# Editing a nanobody against a KEOPS Pcc1-like subunit

The surface covered by this nanobody was largely helical, formed by one stretch near the start of the target chain and another near its end, with nonpolar and charged side chains lying close together. The target was the Pcc1-like subunit of the KEOPS complex from the TACK group of archaea.

Target sequence: MIEIEIRLRGDKEFLNLITLSLKPDYKDILFERTDDTLLVKFSADEITKARAMFNTITRLVQSITDIYTLAKEENLFR

Starting nanobody: QVQLVESGGGLVQAGDSLTLSCAASGRTSSILLMGWFRQHPGKEREFVASILVPPGTPYYADSVKGRFTISRDDVKNMVYLQMNSLKPEDTAVYYCAAFVIPRGSDGPEPYAYWGQGTQVTVSS

Folding the sequences together gives this model.
Amino acid sequence: MIEIEIRLRGDKEFLNLITLSLKPDYKDILFERTDDTLLVKFSADEITKARAMFNTITRLVQSITDIYTLAKEENLFR
Amino acid sequence: QVQLVESGGGLVQAGDSLTLSCAASGRTSSILLMGWFRQHPGKEREFVASILVPPGTPYYADSVKGRFTISRDDVKNMVYLQMNSLKPEDTAVYYCAAFVIPRGSDGPEPYAYWGQGTQVTVSS
Repeated sequence: MIEIEIRLRGDKEFLNLITLSLKPDYKDILFERTDDTLLVKFSADEITKARAMFNTITRLVQSITDIYTLAKEENLFR
Repeated sequence: QVQLVESGGGLVQAGDSLTLSCAASGRTSSILLMGWFRQHPGKEREFVASILVPPGTPYYADSVKGRFTISRDDVKNMVYLQMNSLKPEDTAVYYCAAFVIPRGSDGPEPYAYWGQGTQVTVSS
């Protein structure tokens, strides 16, 4: 059993966006929230499966981060 | 691929209201943010308003706060810009934009898709 925990720090709106974007598609992933921290937890029986899920989640988080940054900056498209 | 079509532009008087619509079609499940941008004559495109698809949080440029409202119809994949108390300085071509996250094996896609624009002209 391989257990992976991804700890994300950010403002409340960002962490809510991560949860809302991913939770509907990933029923076996646990999302745990505190004030400034979101924990994304999952497990796998094999390292190859664990690595694949980790890569998928981190790629999606990067894309969500890029778009959130775009939404927050007044001069994004100058 | 996502396609965006704007509508609702036109000529109005200062103080009038106007509603712009943007219809999204194609792979719309990948959209995370939709918004409106405008380009004044001879100037660069500027941000007007945007809305996060989940959870529906809106963002506004300071110049339009209190006058413009962005909203979304999730079922129809429509985004609306309600523009109230229009001023001559609001005259511009208004563009709809959608920002997407790549999913699965969709291949290389741009992060952003743009409409062709709709002219809004506000006369005094």

All structures and all changes in binding described here were computed, and none was checked by experiment. Residues are numbered sequentially along each chain, without an antibody numbering scheme. Each trial edited the incumbent, meaning the best design so far, and was compared with it.

## Trial 1: L33->F

The L33->F change seemed to hurt predicted binding. The binder's L33, in CDR1, had rested against the target's I67 and A71. Phenylalanine kept the nonpolar character, but the variant could not be placed reliably on the target. A rigid ring may have been too bulky for the space.

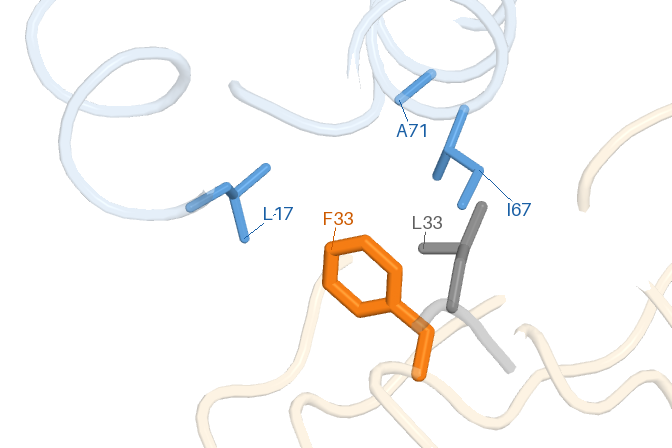
L33->F near the target's L17, I67 and A71, with the old side chain gray, the new one orange and target residues blue. The close-ups each come from a single predicted structure, whose polar contacts are dashed; only those that persist from model to model count as bonds in the text.

## Trial 2: L32->Q

In the presence of L32->Q, predicted binding appeared diminished. The binder's L32, also in CDR1, had bridged the two helical stretches by touching the target's L17, I64 and I67. The glutamine variant had no dependable pose, perhaps because these hydrocarbon side chains offered its amide no hydrogen bonds.

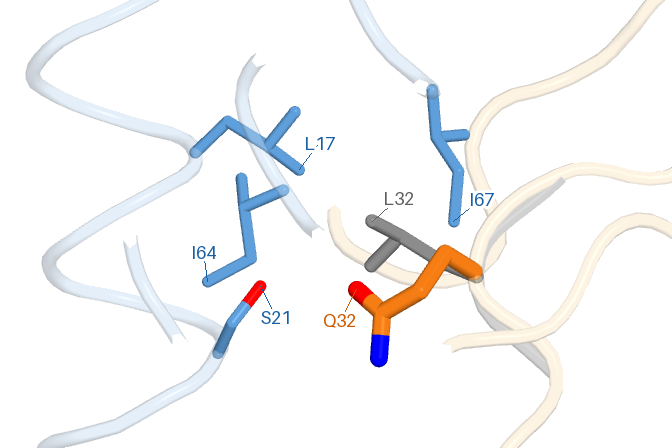
L32->Q laid onto the earlier design's pose, beside the target's L17, S21, I64 and I67.

## Trial 3: F99->L

For F99->L, the predicted verdict was a loss. The binder's F99, in CDR3, had lain against the target's I67 and F77. With leucine, the binding position became uncertain. The smaller side chain plausibly covered less of this nonpolar surface than the ring had.

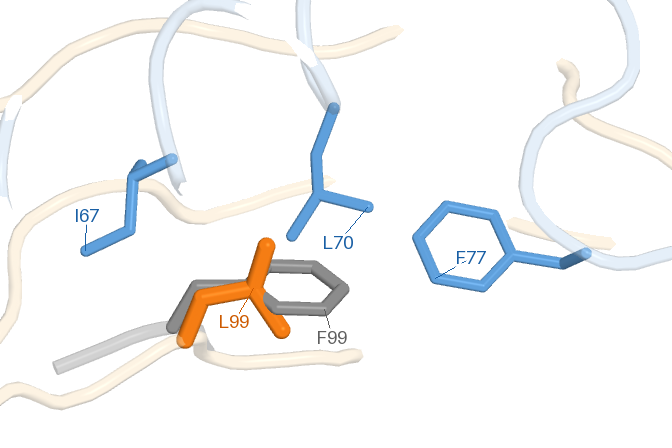
F99->L laid onto the earlier design's pose, with the target's I67, L70 and F77.

## Trial 4: L32->E

The L32->E variant showed greatly reduced predicted binding. Leucine's contacts with the target's L17, I64 and I67 gave way to an unresolved pose. Burying a charge without a partner is costlier than burying a neutral amide, which may explain why glutamate fared worse than glutamine.

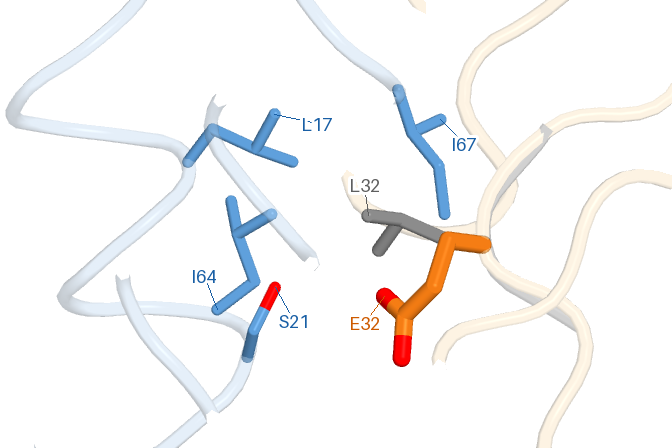
L32->E laid onto the earlier design's pose, near the target's L17, S21, I64 and I67.

## Trial 5: Y59->W

With Y59->W, the binder's modelled grip loosened. Its CDR2 residue Y59 had hydrogen-bonded to the target's E13 while leaning on A71 and K72. No trustworthy pose emerged for tryptophan, which is larger and lacks tyrosine's hydroxyl. Either difference could have mattered.

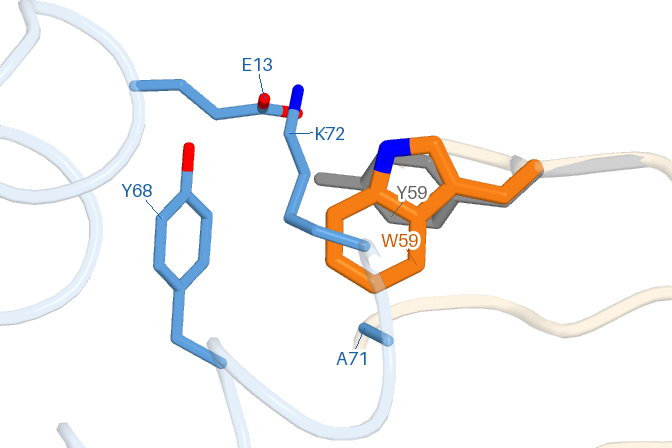
W59 from Y59->W laid onto the earlier design's pose, among the target's E13, Y68, A71 and K72.

## Trial 6: L32->M

The L32->M change seemed to harm predicted binding. Methionine was nonpolar, like the leucine that had met the target's L17, I64 and I67, yet its variant found no reliable placement. The site therefore appeared sensitive to shape as well, since methionine is longer, unbranched and more flexible.

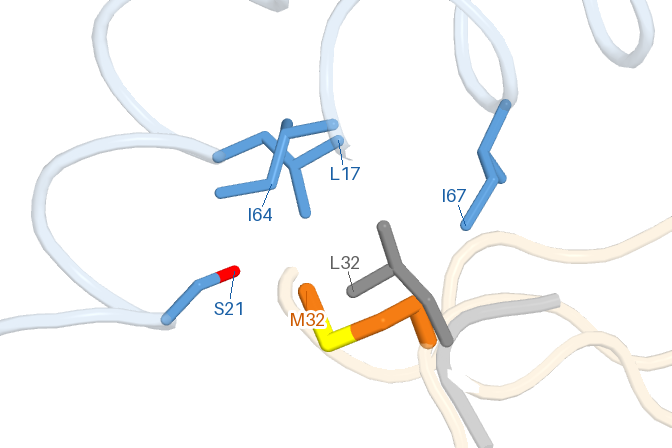
L32->M beside the target's L17, S21, I64 and I67.

## Trial 7: P55->I

With P55->I present, predicted binding appeared enhanced. The binder's P55, in CDR2, had only grazed the target's L20, whereas isoleucine settled against E13, N16 and L17. Framework residue F47 also gained contact with the target's L76. Isoleucine probably helped by covering helix surface that proline had left unused. This variant became the incumbent.

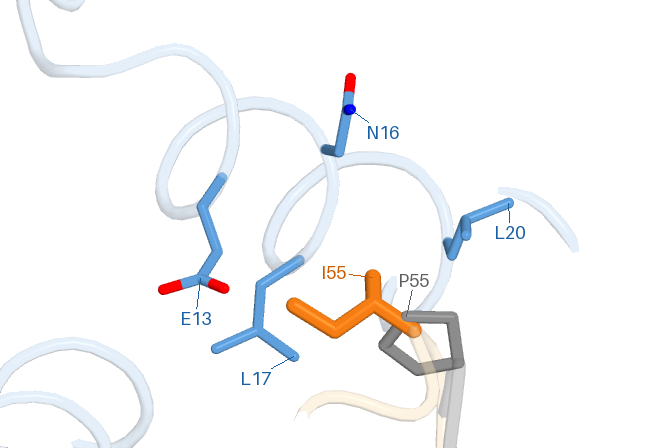
P55->I with the target's E13, N16, L17 and L20.

## Trial 8: E109->G

The computed verdict on E109->G was neutral. The binder's E109, in CDR3, had made no lasting contact with the target. Glycine formed a backbone hydrogen bond to the target's S63, but the binder's F47 lost its contact with L76. The two effects may have cancelled, or both may have been minor. The edit was not kept.

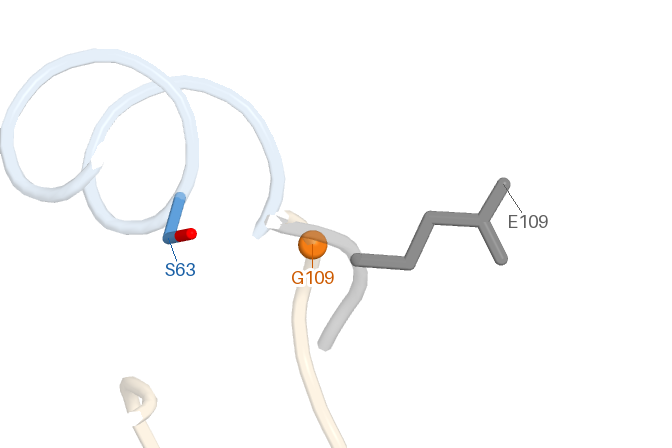
E109->G near the target's S63.

## Trial 9: G107->D

The G107->D variant showed essentially unchanged predicted binding. The binder's G107, in CDR3, had no persistent partner, and aspartate merely brushed the target's R59. Opposite charges so loosely associated, and probably surrounded by water, would be expected to add little. The incumbent stayed.

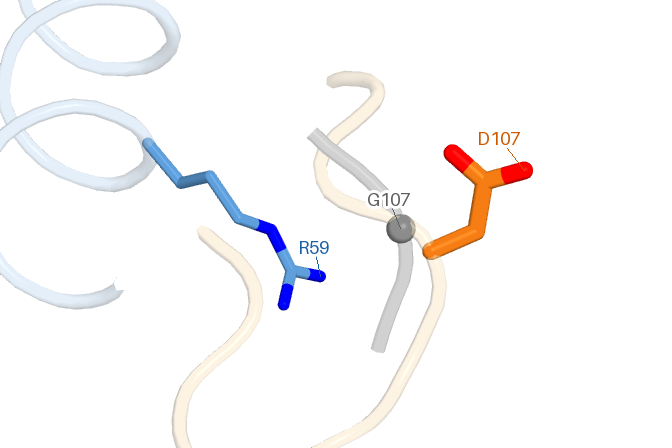
G107->D near the target's R59.

## Trial 10: L33->D

Altered by L33->D, the binder held the target far more loosely in the prediction. Leucine had covered the target's I67 and A71, while the aspartate variant could not be positioned with confidence. A short, charged side chain likely sacrificed that nonpolar contact and was costly to strip of water.

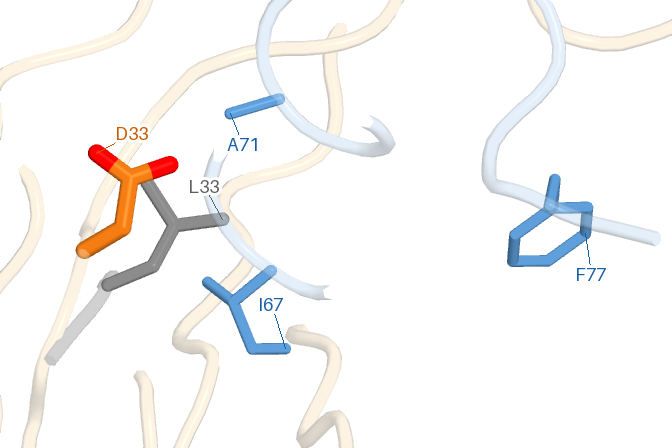
L33->D with the target's I67, A71 and F77.

## Trial 11: L33->F

The L33->F change, now made on the incumbent carrying I55, seemed to hurt predicted binding severely. Once again, replacing the leucine that met the target's I67 and A71 left no convincing pose. The improvement in CDR2 had evidently not made the ring acceptable in CDR1.

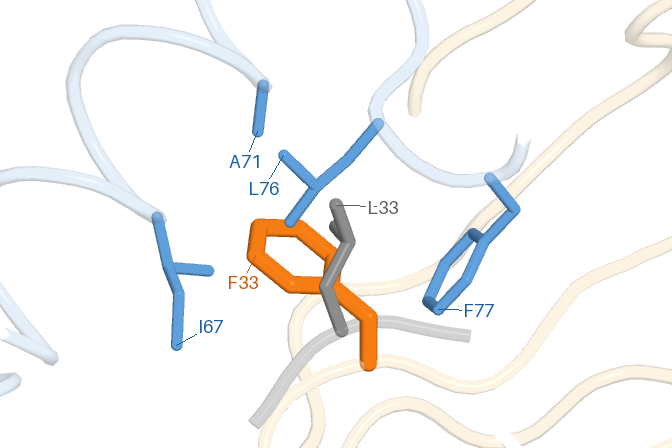
L33->F with the target's I67, A71, L76 and F77.

## Trial 12: L32->I

In the presence of L32->I, predicted binding appeared stronger. Isoleucine kept leucine's contacts with the target's L17 and I67 but gave up I64. Elsewhere, the binder's P54 gained contact with L20 and its I101 with L60, while F47 lost L76 and F99 lost F77.

Isoleucine has leucine's size but branches closer to the backbone, which may have let neighboring loops seat better. The mixed gains and losses did not settle the cause. This variant, carrying I32 and I55, became the incumbent.

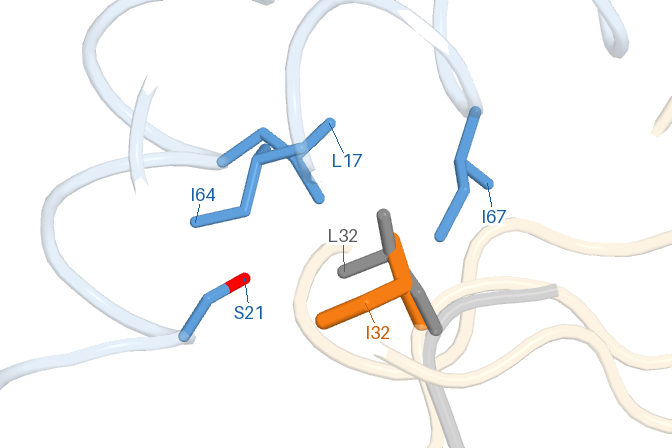
L32->I among the target's L17, S21, I64 and I67.

## Trial 13: P54->Y

P54->Y drew a predicted verdict of loss. The binder's P54, in CDR2, had nestled against the target's L17 and L20, whereas tyrosine met L20 and S21. New contacts from the binder's F37 and F47 to the target's L76, and from its L52 to E13, did not compensate. Losing L17, or proline's restraint on the loop, may have been the cost.

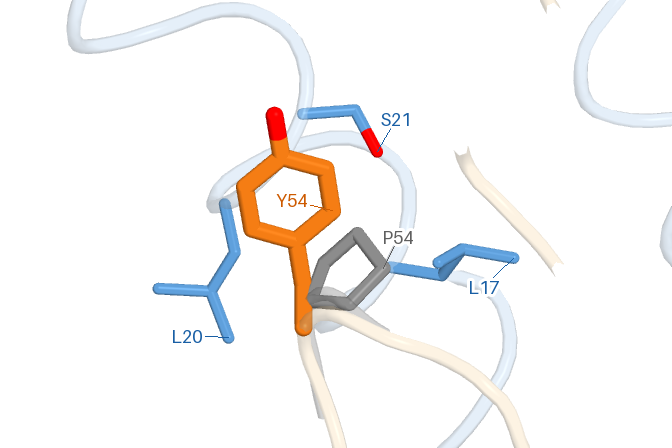
P54->Y beside the target's L17, L20 and S21.

## Trial 14: R103->Y

The R103->Y variant showed reduced predicted binding. The binder's R103, in CDR3, had formed a salt bridge with the target's D25, and uncharged tyrosine found no steady partner. Although the binder's F99 regained the target's F77, the lost charge pair apparently mattered more.

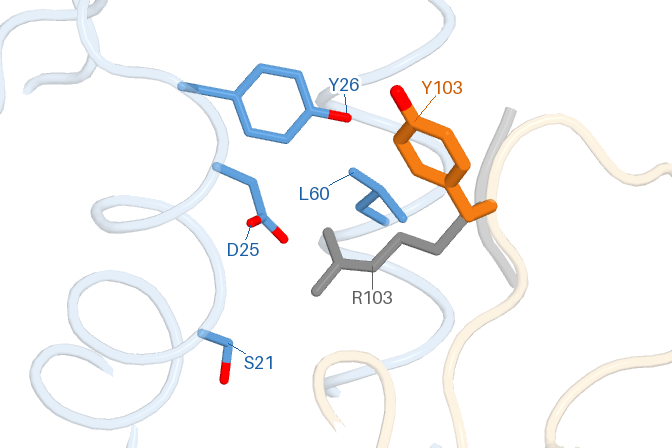
R103->Y with the target's S21, D25, Y26 and L60.

## Trial 15: P54->H

P54->H greatly loosened the binder's modelled grip. Like tyrosine, histidine touched the target's L20 and S21 in place of proline's L17 and L20, and the binder's L52 picked up E13. Both rings thus abandoned L17. Histidine may have done worse because it is more polar, though its own contacts did not explain the gap.

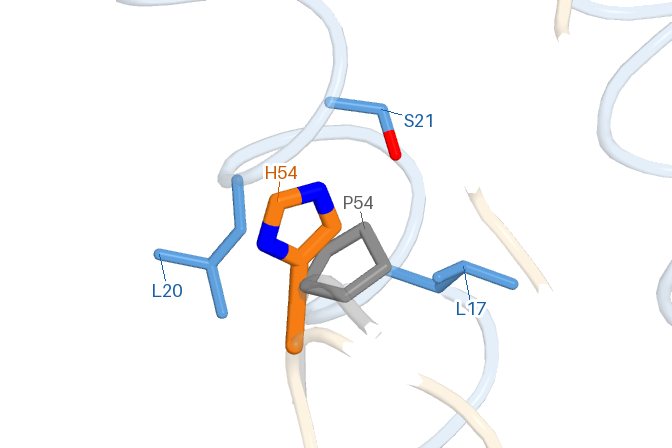
P54->H beside the target's L17, L20 and S21.

## Trial 16: I32->R

The I32->R change seemed to do great harm to predicted binding. Isoleucine had touched the target's L17 and I67; arginine kept I67 but traded L17 for contact and a hydrogen bond with S21. The whole binder moved, so that its L52 and P54 also left L17 and its I101 left L60.

The binder's F37 reached the target's L76 and its P110 reached I67, but its D62 came near the like-charged E74. Accommodating a long, charged side chain had apparently disrupted more than a hydrogen bond could repay.

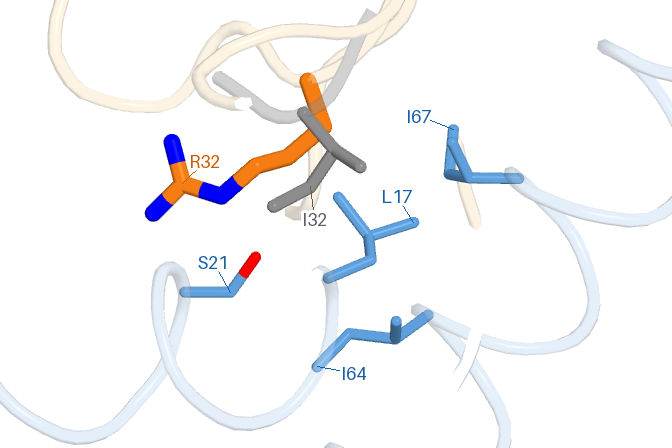
I32->R with the target's L17, S21, I64 and I67.

## Trial 17: L33->Q

With L33->Q present, predicted binding appeared sharply diminished. Glutamine kept leucine's contact with the target's I67 but lost A71. The binder sat differently, its I32 leaving the target's L17 while framework W114 met F77. A polar group here probably unsettled the fit of CDR1 as a whole.

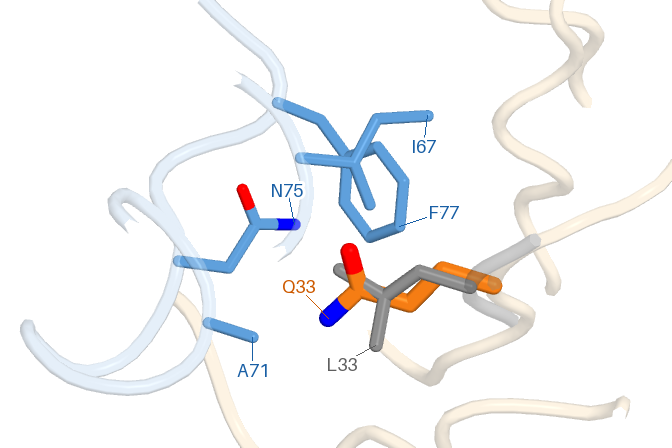
L33->Q with the target's I67, A71, N75 and F77.

## The resulting design

The best design overall came from trial 12 and carried L32->I/P55->I. It was predicted to bind far better than the starting nanobody, with moderate confidence in its modelled interface.

Final sequence: QVQLVESGGGLVQAGDSLTLSCAASGRTSSIILMGWFRQHPGKEREFVASILVPIGTPYYADSVKGRFTISRDDVKNMVYLQMNSLKPEDTAVYYCAAFVIPRGSDGPEPYAYWGQGTQVTVSS

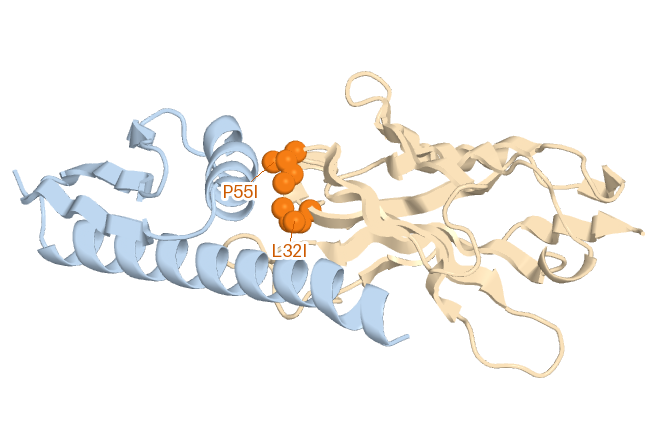
The whole final complex, with the target pale blue, the binder pale orange and the side chains changed by L32->I/P55->I as orange spheres.

## What this target wants from a binder

The predictions favored compact nonpolar side chains over the target's L17 and I67. Binder position 32 spanned both and did best with isoleucine, while position 33 preferred leucine against I67 and A71. In CDR2, proline suited position 54, against L17 and L20, and isoleucine suited position 55, against E13, N16 and L17.

Around this core, the predictions favored keeping the binder's F99, finally against the target's I67 and L70, along with Y59 for its hydrogen bond to E13 and R103 for its salt bridge to D25. The binder's F47, L52, T57 and I101 also made contact, but were never varied.

The predictions disfavored polar or charged residues at binder positions 32 and 33, methionine at 32, and aromatic rings at 33 and 54. The edits at 107 and 109 made little difference. New contacts alone were a poor guide, since several variants gained them while losing hold of the target's L17, and all of those were predicted to bind worse.